# An antibody Fv against an actinomycete cupin

The starting design was an antibody Fv set against a cupin domain-containing protein from Actinomycetes.

Starting design: VH: EVQLVESGGGLVQPGGSLRLSCAASGFTFSSYRMNWVRQAPGKGLEWVGEIFLKKDGYTTHYAESVKGRFTISRDDSKNSLYLQMNSLKTEDTAVYYCARGPGYLYRRKRRIVPEAPWGQGTTVTVSS VL: DIVMTQTPLSLSVTPGQPASISCKSSQSLDSYDGYNRINWVLQKPGQSPQRLIYEIKKRDSGVPDRFSGSGSGTDFTLKISRVEAEDVGVYYCMQMFDFLTFGQGTKLEIK

Target: MRITRLADGELFNPPGHTGVGPVRLQGGDATPTDEFSVVLSHYLPGATAGLAPQVSETVYVVLSGALVMTSGGEEATLQPYDSVHFTTGTTRTVENRTHLPASMLVIRATPRTEEQI

Modelled complex:
Amino acid sequence: MRITRLADGELFNPPGHTGVGPVRLQGGDATPTDEFSVVLSHYLPGATAGLAPQVSETVYVVLSGALVMTSGGEEATLQPYDSVHFTTGTTRTVENRTHLPASMLVIRATPRTEEQI
Amino acid sequence: EVQLVESGGGLVQPGGSLRLSCAASGFTFSSYRMNWVRQAPGKGLEWVGEIFLKKDGYTTHYAESVKGRFTISRDDSKNSLYLQMNSLKTEDTAVYYCARGPGYLYRRKRRIVPEAPWGQGTTVTVSS
Amino acid sequence: DIVMTQTPLSLSVTPGQPASISCKSSQSLDSYDGYNRINWVLQKPGQSPQRLIYEIKKRDSGVPDRFSGSGSGTDFTLKISRVEAEDVGVYYCMQMFDFLTFGQGTKLEIK
Repeated sequence: MRITRLADGELFNPPGHTGVGPVRLQGGDATPTDEFSVVLSHYLPGATAGLAPQVSETVYVVLSGALVMTSGGEEATLQPYDSVHFTTGTTRTVENRTHLPASMLVIRATPRTEEQI
Repeated sequence: EVQLVESGGGLVQPGGSLRLSCAASGFTFSSYRMNWVRQAPGKGLEWVGEIFLKKDGYTTHYAESVKGRFTISRDDSKNSLYLQMNSLKTEDTAVYYCARGPGYLYRRKRRIVPEAPWGQGTTVTVSS
Repeated sequence: DIVMTQTPLSLSVTPGQPASISCKSSQSLDSYDGYNRINWVLQKPGQSPQRLIYEIKKRDSGVPDRFSGSGSGTDFTLKISRVEAEDVGVYYCMQMFDFLTFGQGTKLEIK
């Protein structure tokens, strides 16, 4: 059992994000995992994640506030504890259209080809 | 050994069409994302597009310069990658490479980055 | 789109001397999932490109330890501690975070 305390979580700046403060909880160099990573992302009012394909299977779980997700011409607003699943290669956007901060967990499968090459 | 062999290049007039092929061997082709990359004469490398796996719905993505004109497909049963090029322009003149996409392999719970082979390239010339 | 800008675009080096190539991205490229999607590629004269460095600093199989990569955020560097005649070619940095983009290339020559 290896615990990551929030205060020790790595802060980082991924491409294609504006007004987003991600905190790495599991899956970084200091917190290695085999099968998936977990990031807590804070979205300031008006924050966006631009249109980008998911490099691996991804799930978002909203924890606070409301976040607007778009993919494949569909749009949905997610409330706390709503979740969304994206297959690998699916393009999406995320936006905080409110005047309040929002947060969500980002769970990503480790990018890989099929086992046994 | 891992090999990628491009074919189908040639001379074509502007507005014409051409289909490139890439034959893969020495690895499980269906397990890899695949890319097309081109290089205009005397210029640098330019990504053309990618195709994902069957489990990902064979999702494709393209550079803005070719979107709507080029189509990537694959036939996993033939270990083959294809690039259909329509409405060709003189600026599409290049050597075209297929390349195995990025990713990880797991062996006994260890993450392994596989080799990144490139083919020898096939030359497309678009000239009036 | 993520733009990768290399400097210098051309480099002429006496054998045995060091070389350094810079690559700057238009956006921070910190990894979401621990997979650093920044590679260095060498294209030797008359050959297809070949990967040298993956994940910023990891050498590919068969790449001599005189090659090293470093960087984070927007700034990435490839260094060759002692240039040899076989190192001639064009070096590209590339990112795989938002599709794929290459730097313009750095032509390394021996003088």

Every structure and binding outcome here came from computation rather than experiment. Numbering is sequential along each chain, not by an antibody scheme.

VL CDR-L1 lay along the target loop from Phe12 to His17, while CDR-L3 touched target Pro15 and Pro53. VH met target Thr88 and Gly89 through CDR-H2, and target Arg112 through CDR-H3.

## CDR-L3 near target Pro15 and Ala52

VL p.Asp98Val was a large predicted gain for binding over the start. The aspartate had only grazed target Leu51, Ala52 and Pro53, whereas valine packed against Pro15 and Ala52. A compact nonpolar side chain probably suited this surface better than a charge. This variant became the current lead.

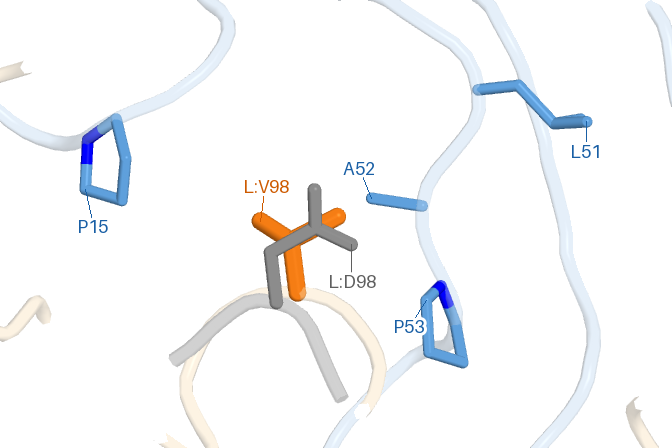
VL p.Asp98Val, with the old side chain gray, the new one orange, and target Pro15, Leu51, Ala52 and Pro53 blue. Throughout, dashed lines are the polar contacts of just the one model drawn; the discussion ignores those that don't recur across predictions.

## CDR-L1

It seemed that VL p.Arg37Met left predicted affinity lower than in the current lead. Arginine had rested against target Val55, but methionine found no lasting partner. New VH contacts with target Thr110 and Thr113 apparently did not compensate, and arginine stayed.

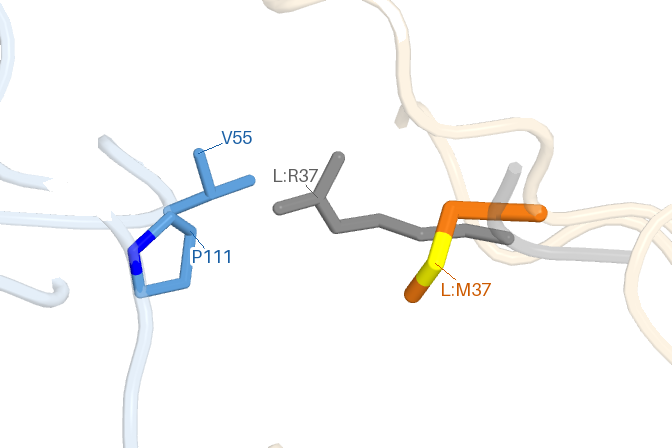
VL p.Arg37Met with target Val55 and Pro111.

When introduced into the current lead, VL p.Tyr32Leu had little effect on modelled binding. Leucine kept the packing with target Phe12, Pro14 and Arg108 and the backbone hydrogen bond to Arg24, but gave up His17, Val39 and Val106. VH Arg33 also lost its hydrogen bond to target Val55. The aromatic ring therefore looked dispensable, though the replacement was not kept.

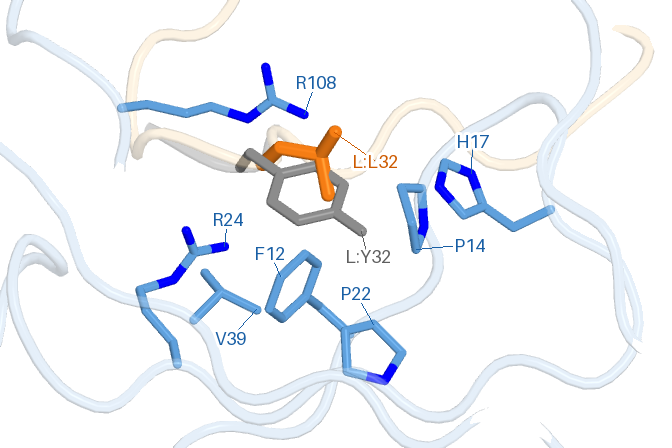
VL p.Tyr32Leu with target Phe12, Pro14, His17, Arg24, Val39 and Arg108.

With VL p.Gln27Leu, computed affinity was diminished versus the current lead. Leucine still touched target Pro15 but lost glutamine's hydrogen bond to the Gly16 backbone, suggesting that the polar tip mattered. Packing also lapsed between VL Ser28 and target Asn13, and between VL Tyr32 and target His17. Glutamine was retained.

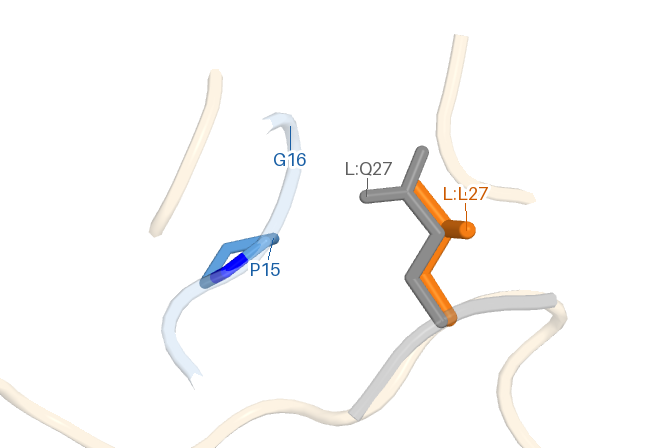
VL p.Gln27Leu beside target Pro15 and Gly16.

Introducing VL p.Asp30Tyr gave much looser predicted binding, and the current lead stood. Aspartate had fitted against target Phe12 and Asn13 and hydrogen-bonded to the Asn13 backbone. The variant could not be placed reliably, so crowding by the larger ring remained only a possible explanation.

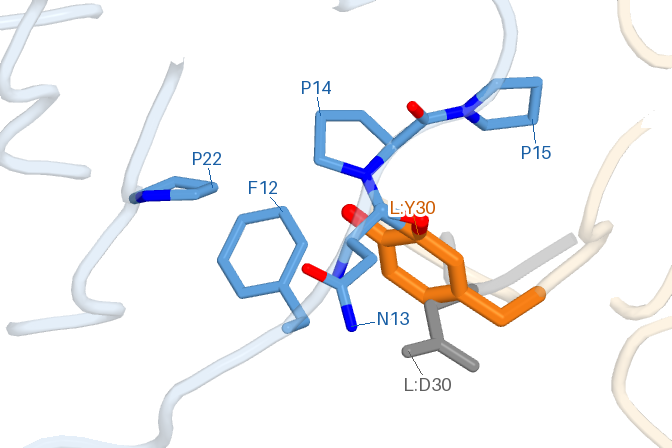
VL p.Asp30Tyr with target Phe12, Asn13, Pro14, Pro15 and Pro22.

Due to VL p.Ser28Arg, the modelled interaction was undermined. Both residues touched target Asn13, but only serine hydrogen-bonded to its backbone. A short hydroxyl side chain probably matched that distance better, and serine stayed.

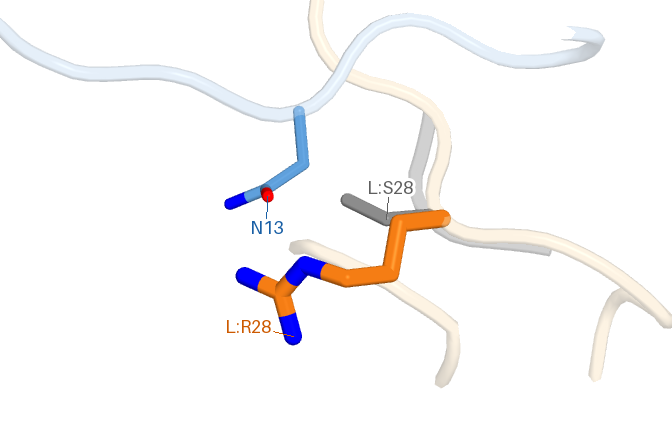
VL p.Ser28Arg beside target Asn13.

## CDR-L3, CDR-L1 and CDR-H2

VL p.Val98Tyr was a predicted loss for binding. Tyrosine kept contact with target Ala52 and added packing and a hydrogen bond at Leu51, yet neither it nor VL Phe97 now rested on target Pro15. The site seemed to prefer a compact nonpolar group to either a charge or a large ring, and the current lead kept valine.

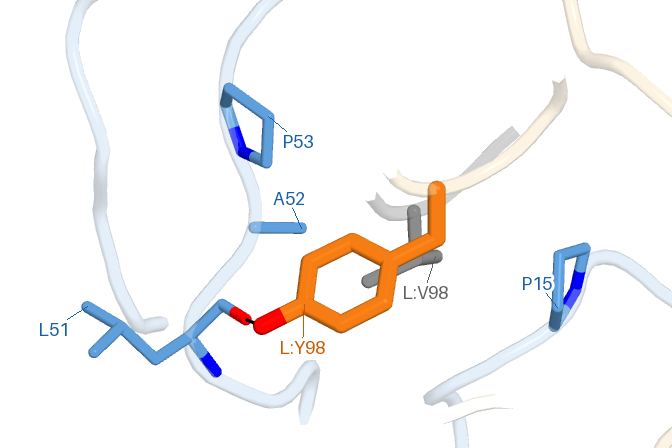
VL p.Val98Tyr with target Pro15, Leu51, Ala52 and Pro53.

Together, VH p.Leu53Asn and VL p.Asp30His appeared to leave computed affinity far lower, and neither was kept. VH Leu53 had made no stable target contact, while VL Asp30 had engaged target Phe12 and Asn13. That made the VL replacement the likelier cause, although the pair was not separated and yielded no dependable structure.

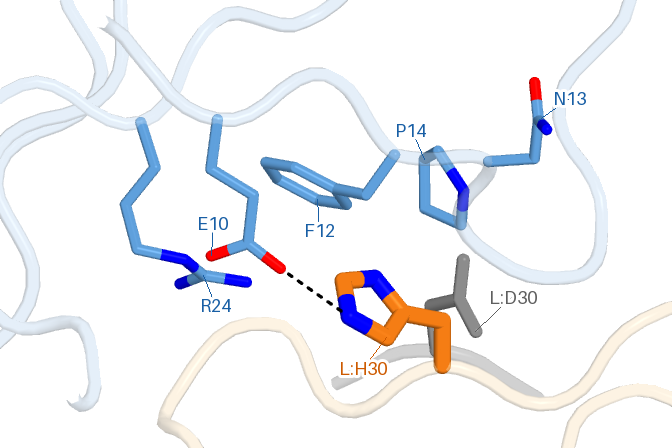
VL p.Asp30His with target Glu10, Phe12, Asn13, Pro14 and Arg24.

When introduced together, VL p.Asp30Glu and VL p.Phe99Asn severely impaired predicted binding, and both were dropped. The binding arrangement was too uncertain to read. Glutamate preserved the charge, but its extra length may have disturbed the hydrogen bond to target Asn13. Asparagine may equally have forfeited the ring's packing against target Pro53.

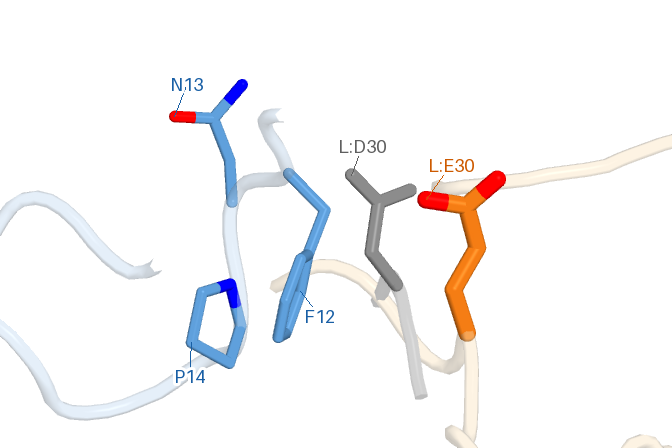
VL p.Asp30Glu, with the variant laid onto the earlier design's pose, near target Phe12, Asn13 and Pro14.

With VL p.Phe97Ser, predicted affinity improved over the current lead. Phenylalanine had packed against target Pro15, whereas serine only brushed Pro15 and Val55, so the contacts did not explain the gain. This variant became the current lead.

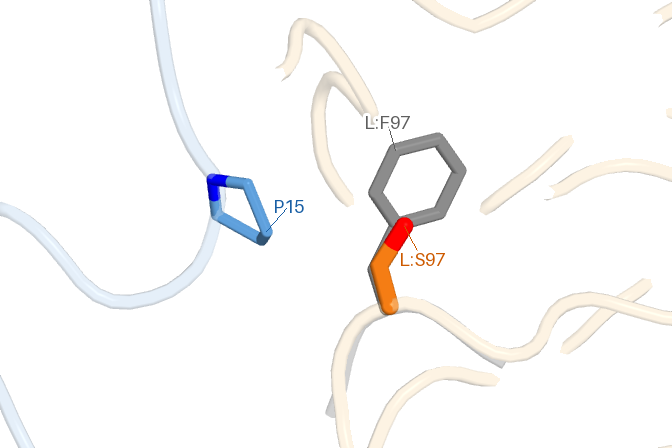
VL p.Phe97Ser beside target Pro15.

## CDR-H3 and the target's C-terminal tail

Introducing VH p.Val113Gln left modelled binding about steady. Neither side chain held a persistent target contact, consistent with a tolerant position. The current lead kept valine.

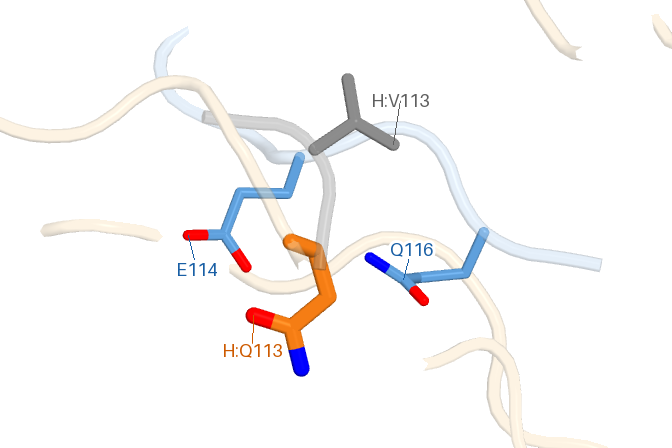
VH p.Val113Gln, with the old binder laid onto the new pose, near target Glu114 and Gln116.

After VH p.Ile112Lys, the computed strength of the interaction was essentially undisturbed. Isoleucine had skimmed target Thr113 and Glu114, and lysine settled on nothing. Packing of VH Pro114 on target Thr113 and of VL Tyr35 on target Thr110 disappeared at little apparent cost. The replacement was not carried forward.

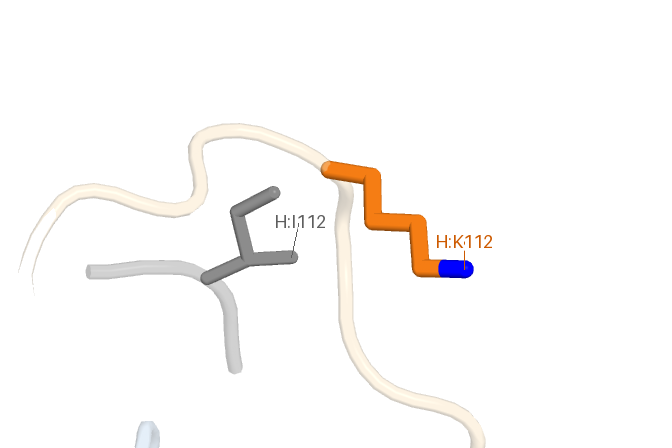
VH p.Ile112Lys, with the old binder laid onto the new pose and no target residue near enough to draw.

## The VL loops and CDR-H3

VL p.Tyr32Glu with VL p.Leu100His was a predicted gain for binding. Glutamate gave up tyrosine's contacts with target Phe12, His17, Val39 and Val106, kept those with Pro14, Arg24 and Arg108, and added a salt bridge to Arg108. VL Asp33 also came to rest on that arginine, while VL Gln27 stopped packing against target Pro15.

Neither residue at VL position 100 engaged the target consistently. Charge pairing was thus a plausible explanation, but neither replacement was tested alone. Both entered the current lead.

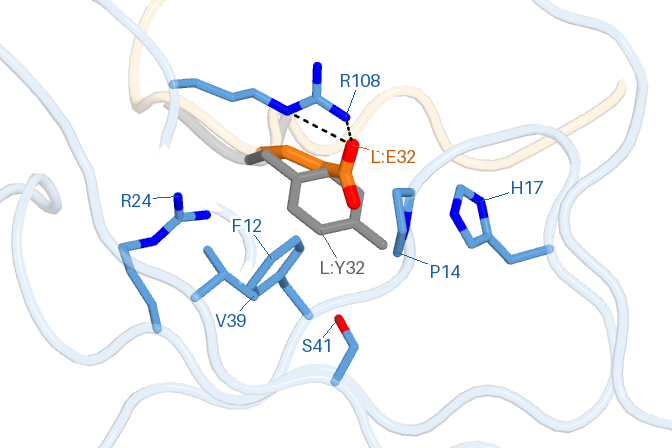
VL p.Tyr32Glu with target Phe12, Pro14, His17, Arg24, Val39, Ser41 and Arg108.

It seemed that VL p.Phe99Trp left expected affinity about where it was. Both rings lay against target Pro53 and Thr91, so the larger one apparently offered nothing extra. Phenylalanine stayed.

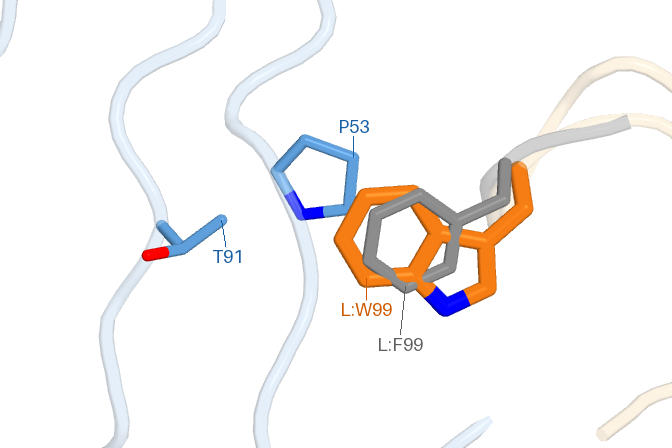
VL p.Phe99Trp beside target Pro53 and Thr91.

When introduced into the current lead, VH p.Arg111His and VL p.Leu29Trp greatly impaired modelled binding, and both were set aside. VH Arg111 had lightly touched target Thr110 and Pro111, while VL Leu29 had packed against target Pro15. Tryptophan may have been too bulky there, but without a trustworthy structure or separate variants, the cause stayed open.

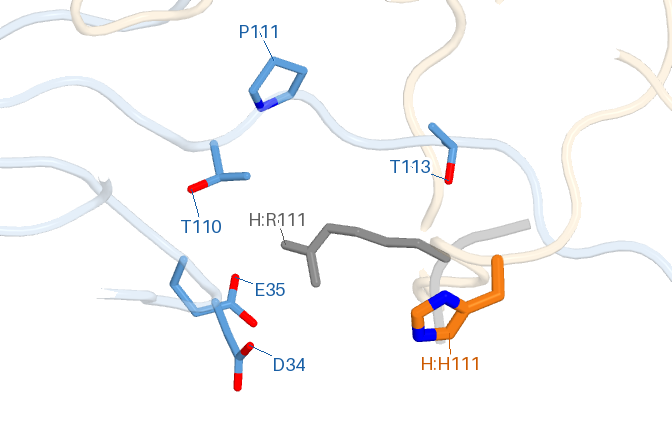
VH p.Arg111His, with the variant laid onto the earlier design's pose, near target Asp34, Glu35, Thr110, Pro111 and Thr113.

## The whole interface

The best design carried VL p.Tyr32Glu, p.Phe97Ser, p.Asp98Val and p.Leu100His. It was predicted to bind far better than the start, and its interface was modelled with moderate confidence.

Final design: VH: EVQLVESGGGLVQPGGSLRLSCAASGFTFSSYRMNWVRQAPGKGLEWVGEIFLKKDGYTTHYAESVKGRFTISRDDSKNSLYLQMNSLKTEDTAVYYCARGPGYLYRRKRRIVPEAPWGQGTTVTVSS VL: DIVMTQTPLSLSVTPGQPASISCKSSQSLDSEDGYNRINWVLQKPGQSPQRLIYEIKKRDSGVPDRFSGSGSGTDFTLKISRVEAEDVGVYYCMQMSVFHTFGQGTKLEIK

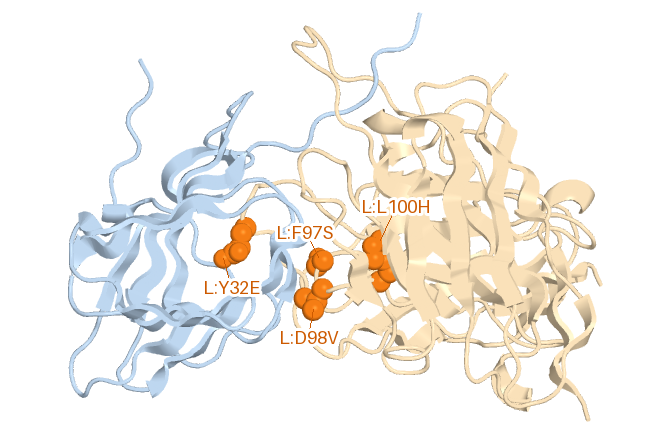
The final complex, with the target pale blue, the binder pale orange, and side chains that differ from the start as orange spheres.

The predictions favored a CDR-L1 that hydrogen-bonded to the target backbone, through VL Gln27 at target Gly16 and the short, polar VL Ser28 and Asp30 at target Asn13. They also favored VL Arg37 beside target Val55, and glutamate at VL position 32 facing target Arg108, at least alongside VL His100.

In CDR-L3, they favored compact, nonpolar valine at position 98 against target Pro15 and small serine at 97, and accepted either aromatic ring tried at 99. VH Phe52 and His61 covered the area around target Gly89 but were never varied, while VH positions 112 and 113 tolerated polar replacements.

The predictions argued against aspartate or tyrosine at VL position 98, methionine at VL 37, and giving up the hydrogen bonds of VL Gln27 and Ser28. They especially disfavored every variant that replaced VL Asp30 or Leu29, although among those only p.Asp30Tyr was tested alone.